Designing a nanobody against endoribonuclease YbeY

The target is endoribonuclease YbeY from Alphaproteobacteria: MSVEIDVIIDSNLWQALPQADAIVRRAIAAAAIHSGSSKGTPEVAIMLTDDADIRILNRQWRKIDKATNVLSFPATPMPGAPAESLGDIAIAFETLQREASDEGKPFENHLSHLAVHGFLHLVGYDHENDEDAEEMESLERKVLADLDIPDPYFP

The starting binder is a nanobody, numbered sequentially along its chain: EVQLVESGGGLVQPGGSLTLSCAASGFTFRIYAMAWYRQAPGKKRELVAFILYAGSAYYMDSVKGRFTISRDNAKNSVYLQMNSLRAEDTAVYYCAAKEGLVKEDSWGQGTLVTVSS

Structure prediction before any mutation:
């Protein structure tokens, strides 16, 4: 599908990666190509933020008062109208940085993976059981391969 | 300068409905999260509903299923549809714009909703 992508840079920490806007736009566009069709060009927003902001969202939506790497918030469809929006994604800089370092991944590759992961949640993929997790991870690997990013699940 | 103007408040019977509107100007609306708060007499102001940049919404438990927050980025407006109103919904309702989630909100002047039999 085609999507209209809004990137919100909500933390000065992202000055360490000036190309982050372009990276997440490319990652989401690639994930959208693999995600079937939709009427029109639905909107998706991605917030590049920090642990402090994402902790507030995690507490409000999930009742978990902790930072995390990525959150996805599917939009609530308007009754009787085509969806104009897929929803919102938030990615926290410090958690992303720590995970990339701990796993020996380039920061940019981990960012792309989290953006793809967050987008797939917006279009209805989940990992609540082993079968759904394998389907989602298989699609993630295909999308990341199109971006020339190594399989994040295979050493 | 951030400007937020609420409208649509009034007197309504229990079980009735109202739509609150908030017109925003002086900032780039689409890159702000938006919220409705309310303050009843003698009580602290409380979050009612919160809407993210692309329309994902959060509601306090007491209004879930009765209230709907929405935004129209083309019109720089946020709305609160309030159905099945109860006496405890009586309050001044405030629109708020959030530049970042930990930063201080910018506020409107409020609109009074009175639910009275």
């Amino acid at each position: 599908m085609s999507v209209e992508i809004d990137v919100i840079i909500d933390s000065n920490l992202w000055q360490a990666l000036p190309q982050a806007d372009a990276i997440v736009r490319r990652a989401i566009a690639a994930a959208a190509i693999h995600s079937g069709s939709s009427k029109g060009t639905p909107e998706v927003a991605i917030m590049l933020t920090d642990d402090a902001d994402i902790r507030i969202l995690n507490r409000q939506w999930r009742k978990i008062d902790k930072a995390t790497n990525v959150l996805s918030f599917p939009a609530t469809p308007m009754p009787g109208a085509p969806a104009e929006s897929l929803g919102d994604i938030a990615i926290a800089f410090e958690t992303l940085q720590r995970e990339a370092s701990d796993e020996g991944k380039p920061f940019e590759n981990h960012l792309s993976h989290l953006a793809v992961h967050g987008f797939l949640h917006l279009v209805g993929y989940d990992h609540e059981n082993d079968e759904d997790a394998e389907e989602m991870e298989s699609l993630e690997r295909k999308v990341l391969a199109d971006l020339d990013i190594p399989d994040p699940y295979f050493p | 300068e951030v400007q937020l103007v609420e409208s649509g408040g009034g007197l309504v019977q229990p079980g009735g409905s109202l739509t609150l509107s908030c017109a925003a100007s002086g900032f780039t609306f689409r890159i702000y999260a938006m919220a409705w708060y309310r303050q009843a007499p003698g009580k602290k102001r409380e979050l009612v509903a919160f809407i993210l940049y692309a329309g994902s919404a959060y509601y306090m438990d007491s209004v879930k299923g009765r209230f709907t927050i929405s935004r129209d980025n083309a019109k720089n407006s946020v709305y609160l549809q309030m159905n099945s109103l109860r006496a405890e919904d009586t309050a001044v309702y405030y629109c708020a714009a959030k530049e970042g989630l930990v930063k201080e909100d910018s506020w409107g002047q409020g609109t009074l909703v009175t639910v009275s039999s």

All structures and effects on binding described here are computed predictions, not laboratory measurements.

Could you tell me whether Ile31Phe, Tyr53Trp and Ser56Val together improve the binder's affinity? No, predicted affinity drops sharply. In the starting design, binder Ile31 and Tyr53 rest against target Ile8, while binder Ser56 hydrogen-bonds to target Asp88 and the backbone of Phe73. Valine has no hydroxyl for such bonds, but the mutant cannot be placed reliably on the target, and no single replacement can be blamed.

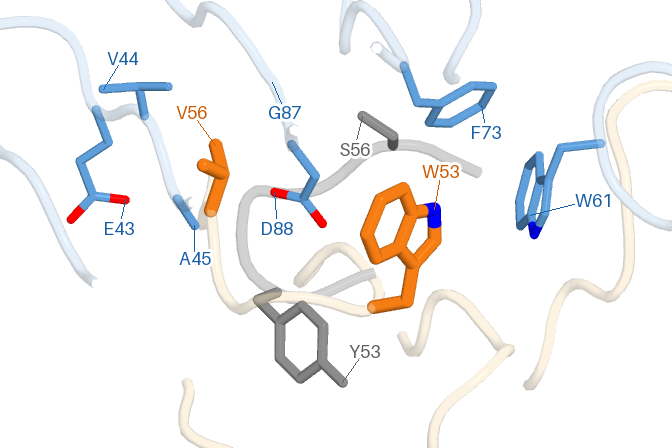
Tyr53Trp and Ser56Val near target Trp61, Phe73 and Asp88, with old side chains gray, new ones orange and target residues blue. The close-ups each come from a single predicted structure, whose polar contacts are dashed; the discussion ignores those that don't recur across predictions.

Leu52Phe: keep or toss? Toss; predicted binding worsens. In the binder's CDR2 loop, Leu52 lies against target Leu57, Trp61, Phe73 and Asp88, and phenylalanine meets the same residues. The contacts do not explain the loss, though a rigid ring may fit this largely hydrophobic patch less comfortably.

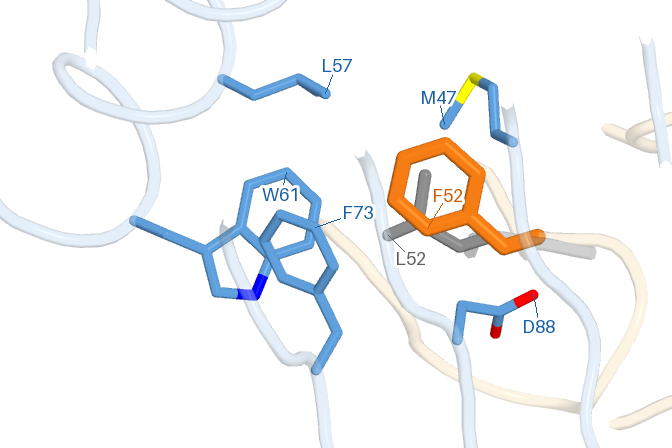
Leu52Phe among target Met47, Leu57, Trp61, Phe73 and Asp88.

Does a mutant with only Tyr53Trp hold onto the target as well as before? No, it is predicted to hold on far less well. Binder Tyr53, in CDR2, touches target Ile8 and Met47 and hydrogen-bonds through its backbone to Asp88. With tryptophan, no dependable binding arrangement emerges, suggesting that the larger ring does not fit. This replacement could be enough to account for the first mutant's result.

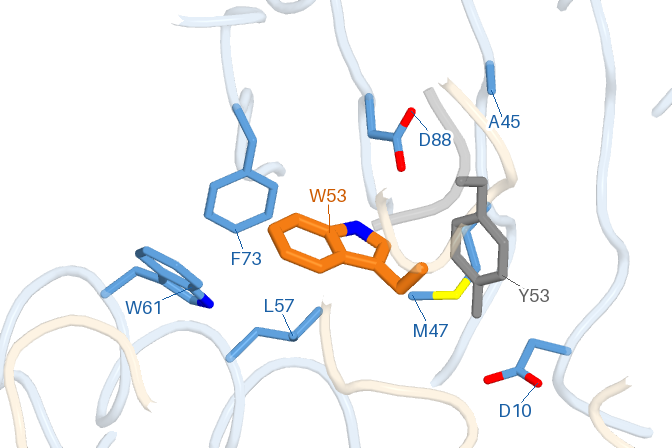
Tyr53Trp with target Ala45, Met47, Phe73 and Asp88.

Is binding worse or better with Tyr58Leu? Neither; the prediction is about the same. Binder Tyr58, at the end of CDR2, leans on target Gln60 and Trp61, and leucine does likewise. Hydrophobic bulk seems sufficient here, even without a ring. The starting sequence remains the best design so far.

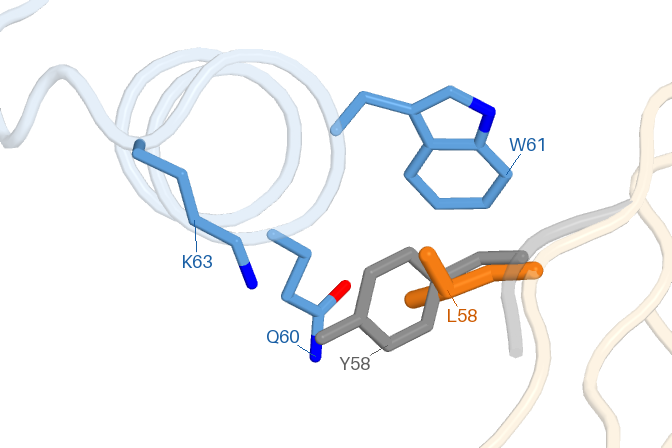
Tyr58Leu beside target Gln60, Trp61 and Lys63.

How does binding shift, if at all, with Ala57Trp? It shifts downward in the prediction. Binder Ala57, in CDR2, only grazes target Trp61. Tryptophan adds a backbone hydrogen bond to that residue and both touches and hydrogen-bonds to target Thr76. These gains leave the decline unexplained, a reminder that extra contacts need not make a better design.

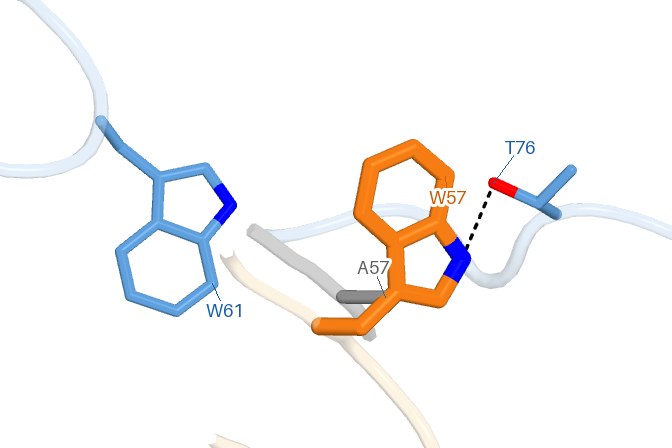
Ala57Trp with target Trp61 and Thr76.

Can you tell me whether Ser56Gly improves affinity for the target? Yes, predicted affinity improves, and this mutant becomes the best design so far. The binder gives up serine's contacts with target Phe73 and its side-chain hydrogen bond to Asp88, but keeps the backbone bond to Asp88. Nearby, binder Ala54 gains contact with target Val44 and trades a hydrogen bond to Ser85 for a backbone-to-backbone bond with Gly87. Glycine permits backbone angles that other residues resist, so it may let CDR2 settle more easily.

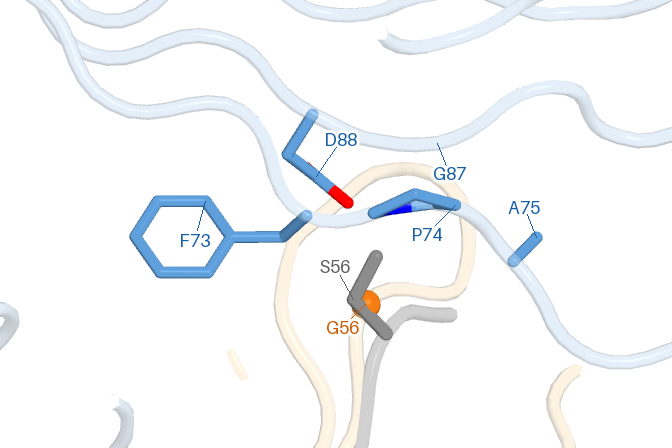
Ser56Gly near target Phe73, Gly87 and Asp88.

Ala54Ser: keep or toss, as far as binding goes? Toss; modelled binding is much worse than with Ser56Gly alone. Like alanine, serine sits against target Val44, Ala45 and Gly87, but its backbone bonds to Ser85 in place of Gly87. Elsewhere, binder Arg30 loses a salt bridge to target Glu4, and binder Asn73 a hydrogen bond to target Glu43. One plausible cost is burying a hydroxyl against a nonpolar surface.

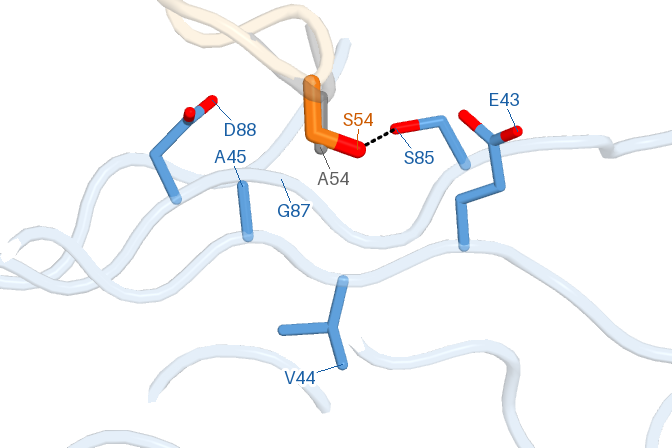
Ala54Ser beside target Val44, Ala45, Ser85 and Gly87.

With Leu52Ile, Tyr53Phe and Ala54Leu, does the binder hold on as well as before? No, its predicted hold is far weaker. In the best design so far, these CDR2 residues cover a surface that includes target Ile8, Val44, Met47, Phe73 and Asp88. The mutant has no trustworthy placement, so its contacts are unknown. All three replacements are hydrophobic, which suggests that shape matters as well as greasiness.

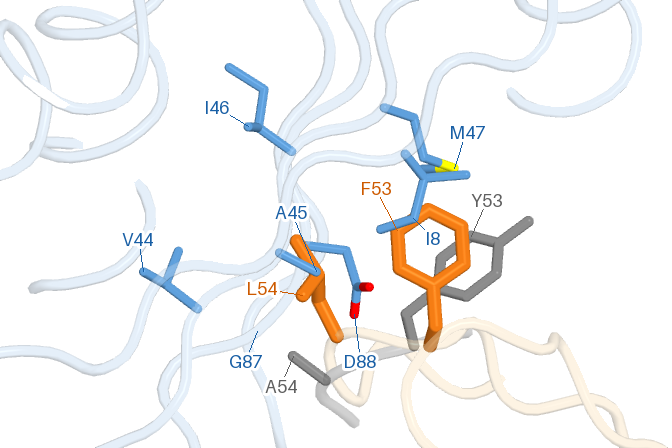
Ala54Leu and Tyr53Phe, laid onto the earlier design's pose, with target Ile8, Val44, Met47 and Asp88.

Does Gly55Glu make binding worse or better? Worse, by prediction. This CDR2 position keeps its backbone hydrogen bond to target Asp88, and glutamate adds contact with Ser85. However, binder Phe50 and Leu52 both part from target Trp61. A negative charge close to target Asp88 may be unwelcome, or the turn may need glycine's flexibility.

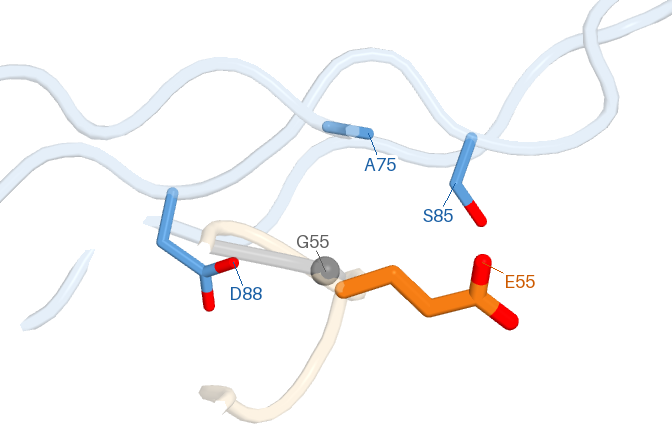
Gly55Glu near target Ala75, Ser85 and Asp88.

Could you say how binding shifts, if at all, with Leu52Lys, Tyr53Leu and Gly55Val? Computed binding shifts steeply downward. All three original binder residues contact target Asp88, and Leu52 also meets target Met47, Trp61 and Phe73. The mutant's position on the target is too uncertain to interpret. A charge in a hydrophobic patch, a missing ring and a stiffer turn are all possible causes.

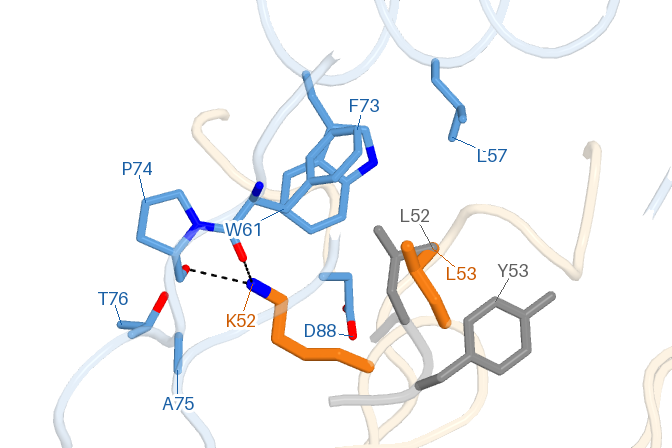
Leu52Lys and Tyr53Leu with target Leu57, Trp61, Phe73 and Asp88.

Would you tell me whether Tyr58Val improves affinity? No, predicted affinity drops. Valine still touches target Gln60 and Trp61, but binder Phe50, Leu52 and Ala57 lose contacts with that tryptophan. A new salt bridge from binder Asp61 to target Lys63 apparently does not compensate. Since leucine is tolerated in the starting design, valine's shorter, beta-branched shape is a likelier problem than the missing ring.

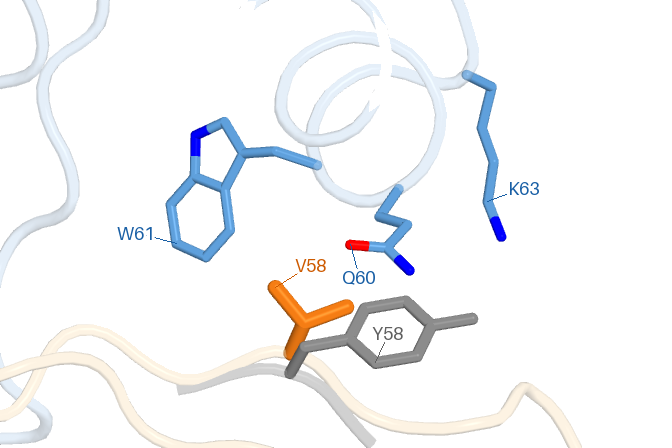
Tyr58Val beside target Gln60, Trp61 and Lys63.

Gly56Phe: keep it or toss it? Toss; binding is expected to worsen greatly. Phenylalanine retains glycine's backbone bond to target Asp88 and adds packing against Trp61 and Phe73. Meanwhile, binder Ala57 loses its hydrogen bond to target Trp61, and binder Tyr58 leaves target Gln60. The aromatic contacts may come at the price of a strained CDR2 turn.

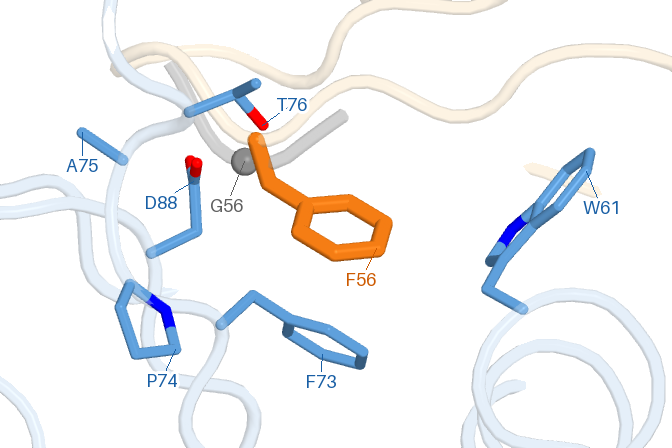
Gly56Phe among target Trp61, Phe73, Thr76 and Asp88.

Does the mutant with Thr28Ser, Phe29Gly and Gly100Ala hold onto the target as well as before? Yes, and it is predicted to hold far better, becoming the best design so far with Ser56Gly retained. Binder positions 28 and 29, in CDR1, make no lasting target contact before or after. In CDR3, Gly100 has none either, and alanine only brushes target Ile8, Ile9 and Asp10.

The benefit therefore looks indirect. Binder Arg30 now lies against target Ile8, and binder Tyr32 against target Ile8 and Asp10, although some contacts with target Glu4, Met47 and Trp61 disappear. The loops may have rearranged to cover this stretch more closely, but no replacement can be credited separately.

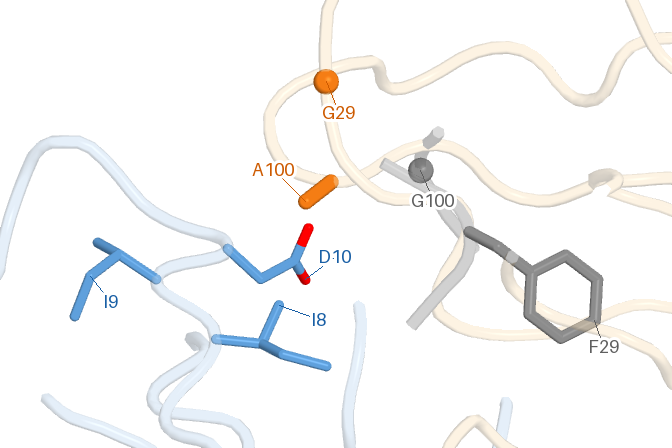
Gly100Ala and Phe29Gly with target Ile8, Ile9 and Desp10-free neighbors omitted.

Is binding to the target worse or better with Gly56Asn? Much worse, as modelled. Asparagine reaches target Trp61, Phe73 and Pro74 but loses glycine's backbone bond to Asp88, and binder Ala54 comes away from target Glu43 and Val44. Serine, phenylalanine and asparagine all trail glycine, which suggests that this turn works best without a side chain at position 56.

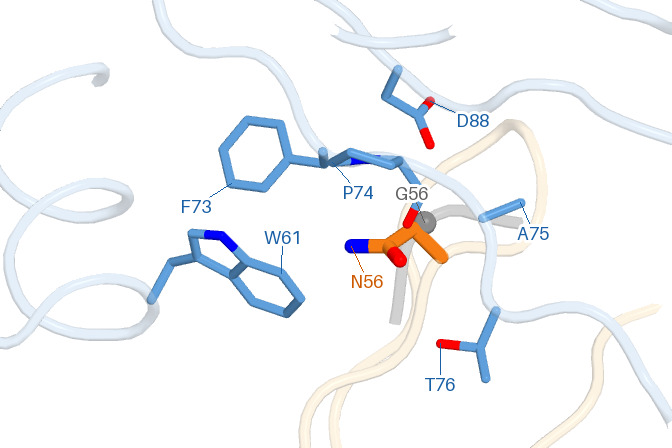
Gly56Asn near target Trp61, Phe73, Pro74 and Asp88.

Which way does binding shift, if at all, with Arg30Ile? Predicted binding shifts far downward. Binder Arg30, in CDR1, forms a salt bridge with target Asp6 and rests on Ile8. Isoleucine keeps only the Ile8 contact, and the binder sits differently on the target. The charge pair probably helps set its orientation.

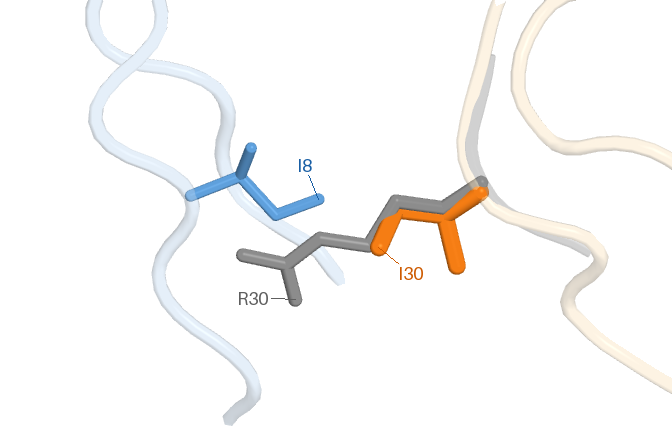
Arg30Ile beside target Ile8, with the old binder laid onto the new pose.

Could you tell me whether Tyr32Phe, Ala54Val and Tyr58Ile together improve affinity? No, computed affinity drops. Binder Phe32 keeps tyrosine's contacts with target Ile8, Asp10 and Met47. Binder Val54 keeps alanine's contacts, adding packing against target Asp88 and a backbone bond to Ser85. Binder Ile58 touches target Gln60 and Trp61 but lacks tyrosine's hydrogen bond to Lys63. That loss may contribute, though the three effects cannot be separated.

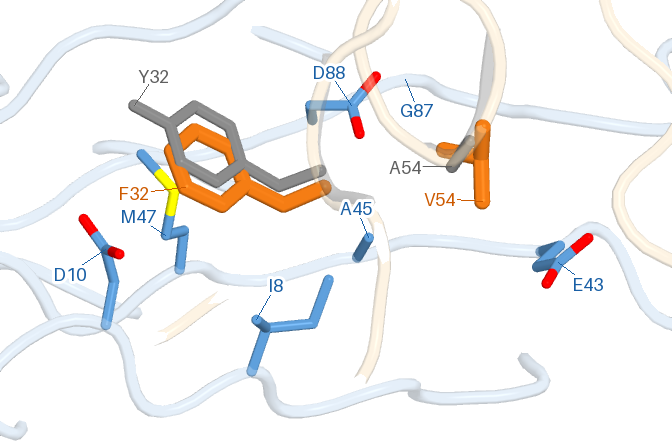
Ala54Val and Tyr32Phe with target Ile8, Asp10, Ala45, Met47 and Asp88.

The best design overall carries Thr28Ser, Phe29Gly, Ser56Gly and Gly100Ala, and is predicted to bind far better than the start, with a confidently modelled interface: EVQLVESGGGLVQPGGSLTLSCAASGFSGRIYAMAWYRQAPGKKRELVAFILYAGGAYYMDSVKGRFTISRDNAKNSVYLQMNSLRAEDTAVYYCAAKEALVKEDSWGQGTLVTVSS

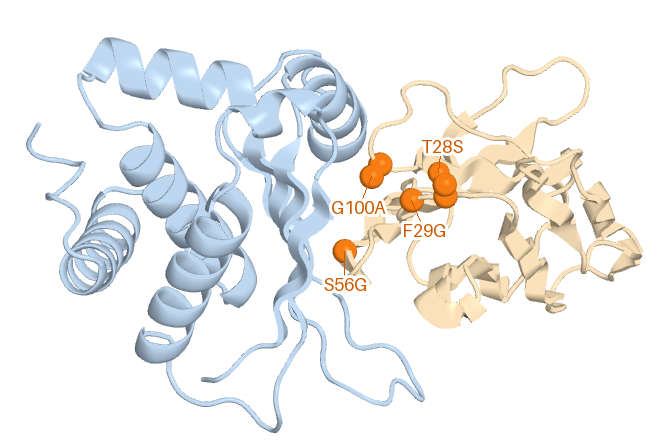
The whole final complex, with the target pale blue, the binder pale orange and side chains that differ from the start as orange spheres.

The predictions favor a binder whose CDR2 backbone, from Tyr53 through Gly56, hydrogen-bonds to target Asp88. They prefer glycine at binder positions 55 and 56, and alanine at 54 against target Val44, Ala45 and Gly87. Binder Leu52 suits target Phe73, and binder Tyr53 suits target Asp6, Ile8 and Ala45. Binder Leu47, Phe50 and Tyr58 cover the target helix at Gln60 and Trp61, with leucine at 58 tolerated in the starting design.

Along target residues 6 to 11, the predictions favor a positive binder Arg30 opposite target Asp6, with the binder's aromatic Tyr32 and hydrophobic Leu101 packed alongside and small residues at 28, 29 and 100 as a set. They argue against larger rings at binder positions 52, 53 and 57, serine at 54, glutamate at 55, valine at 58, and adding a side chain at 56, even when it brings new contacts.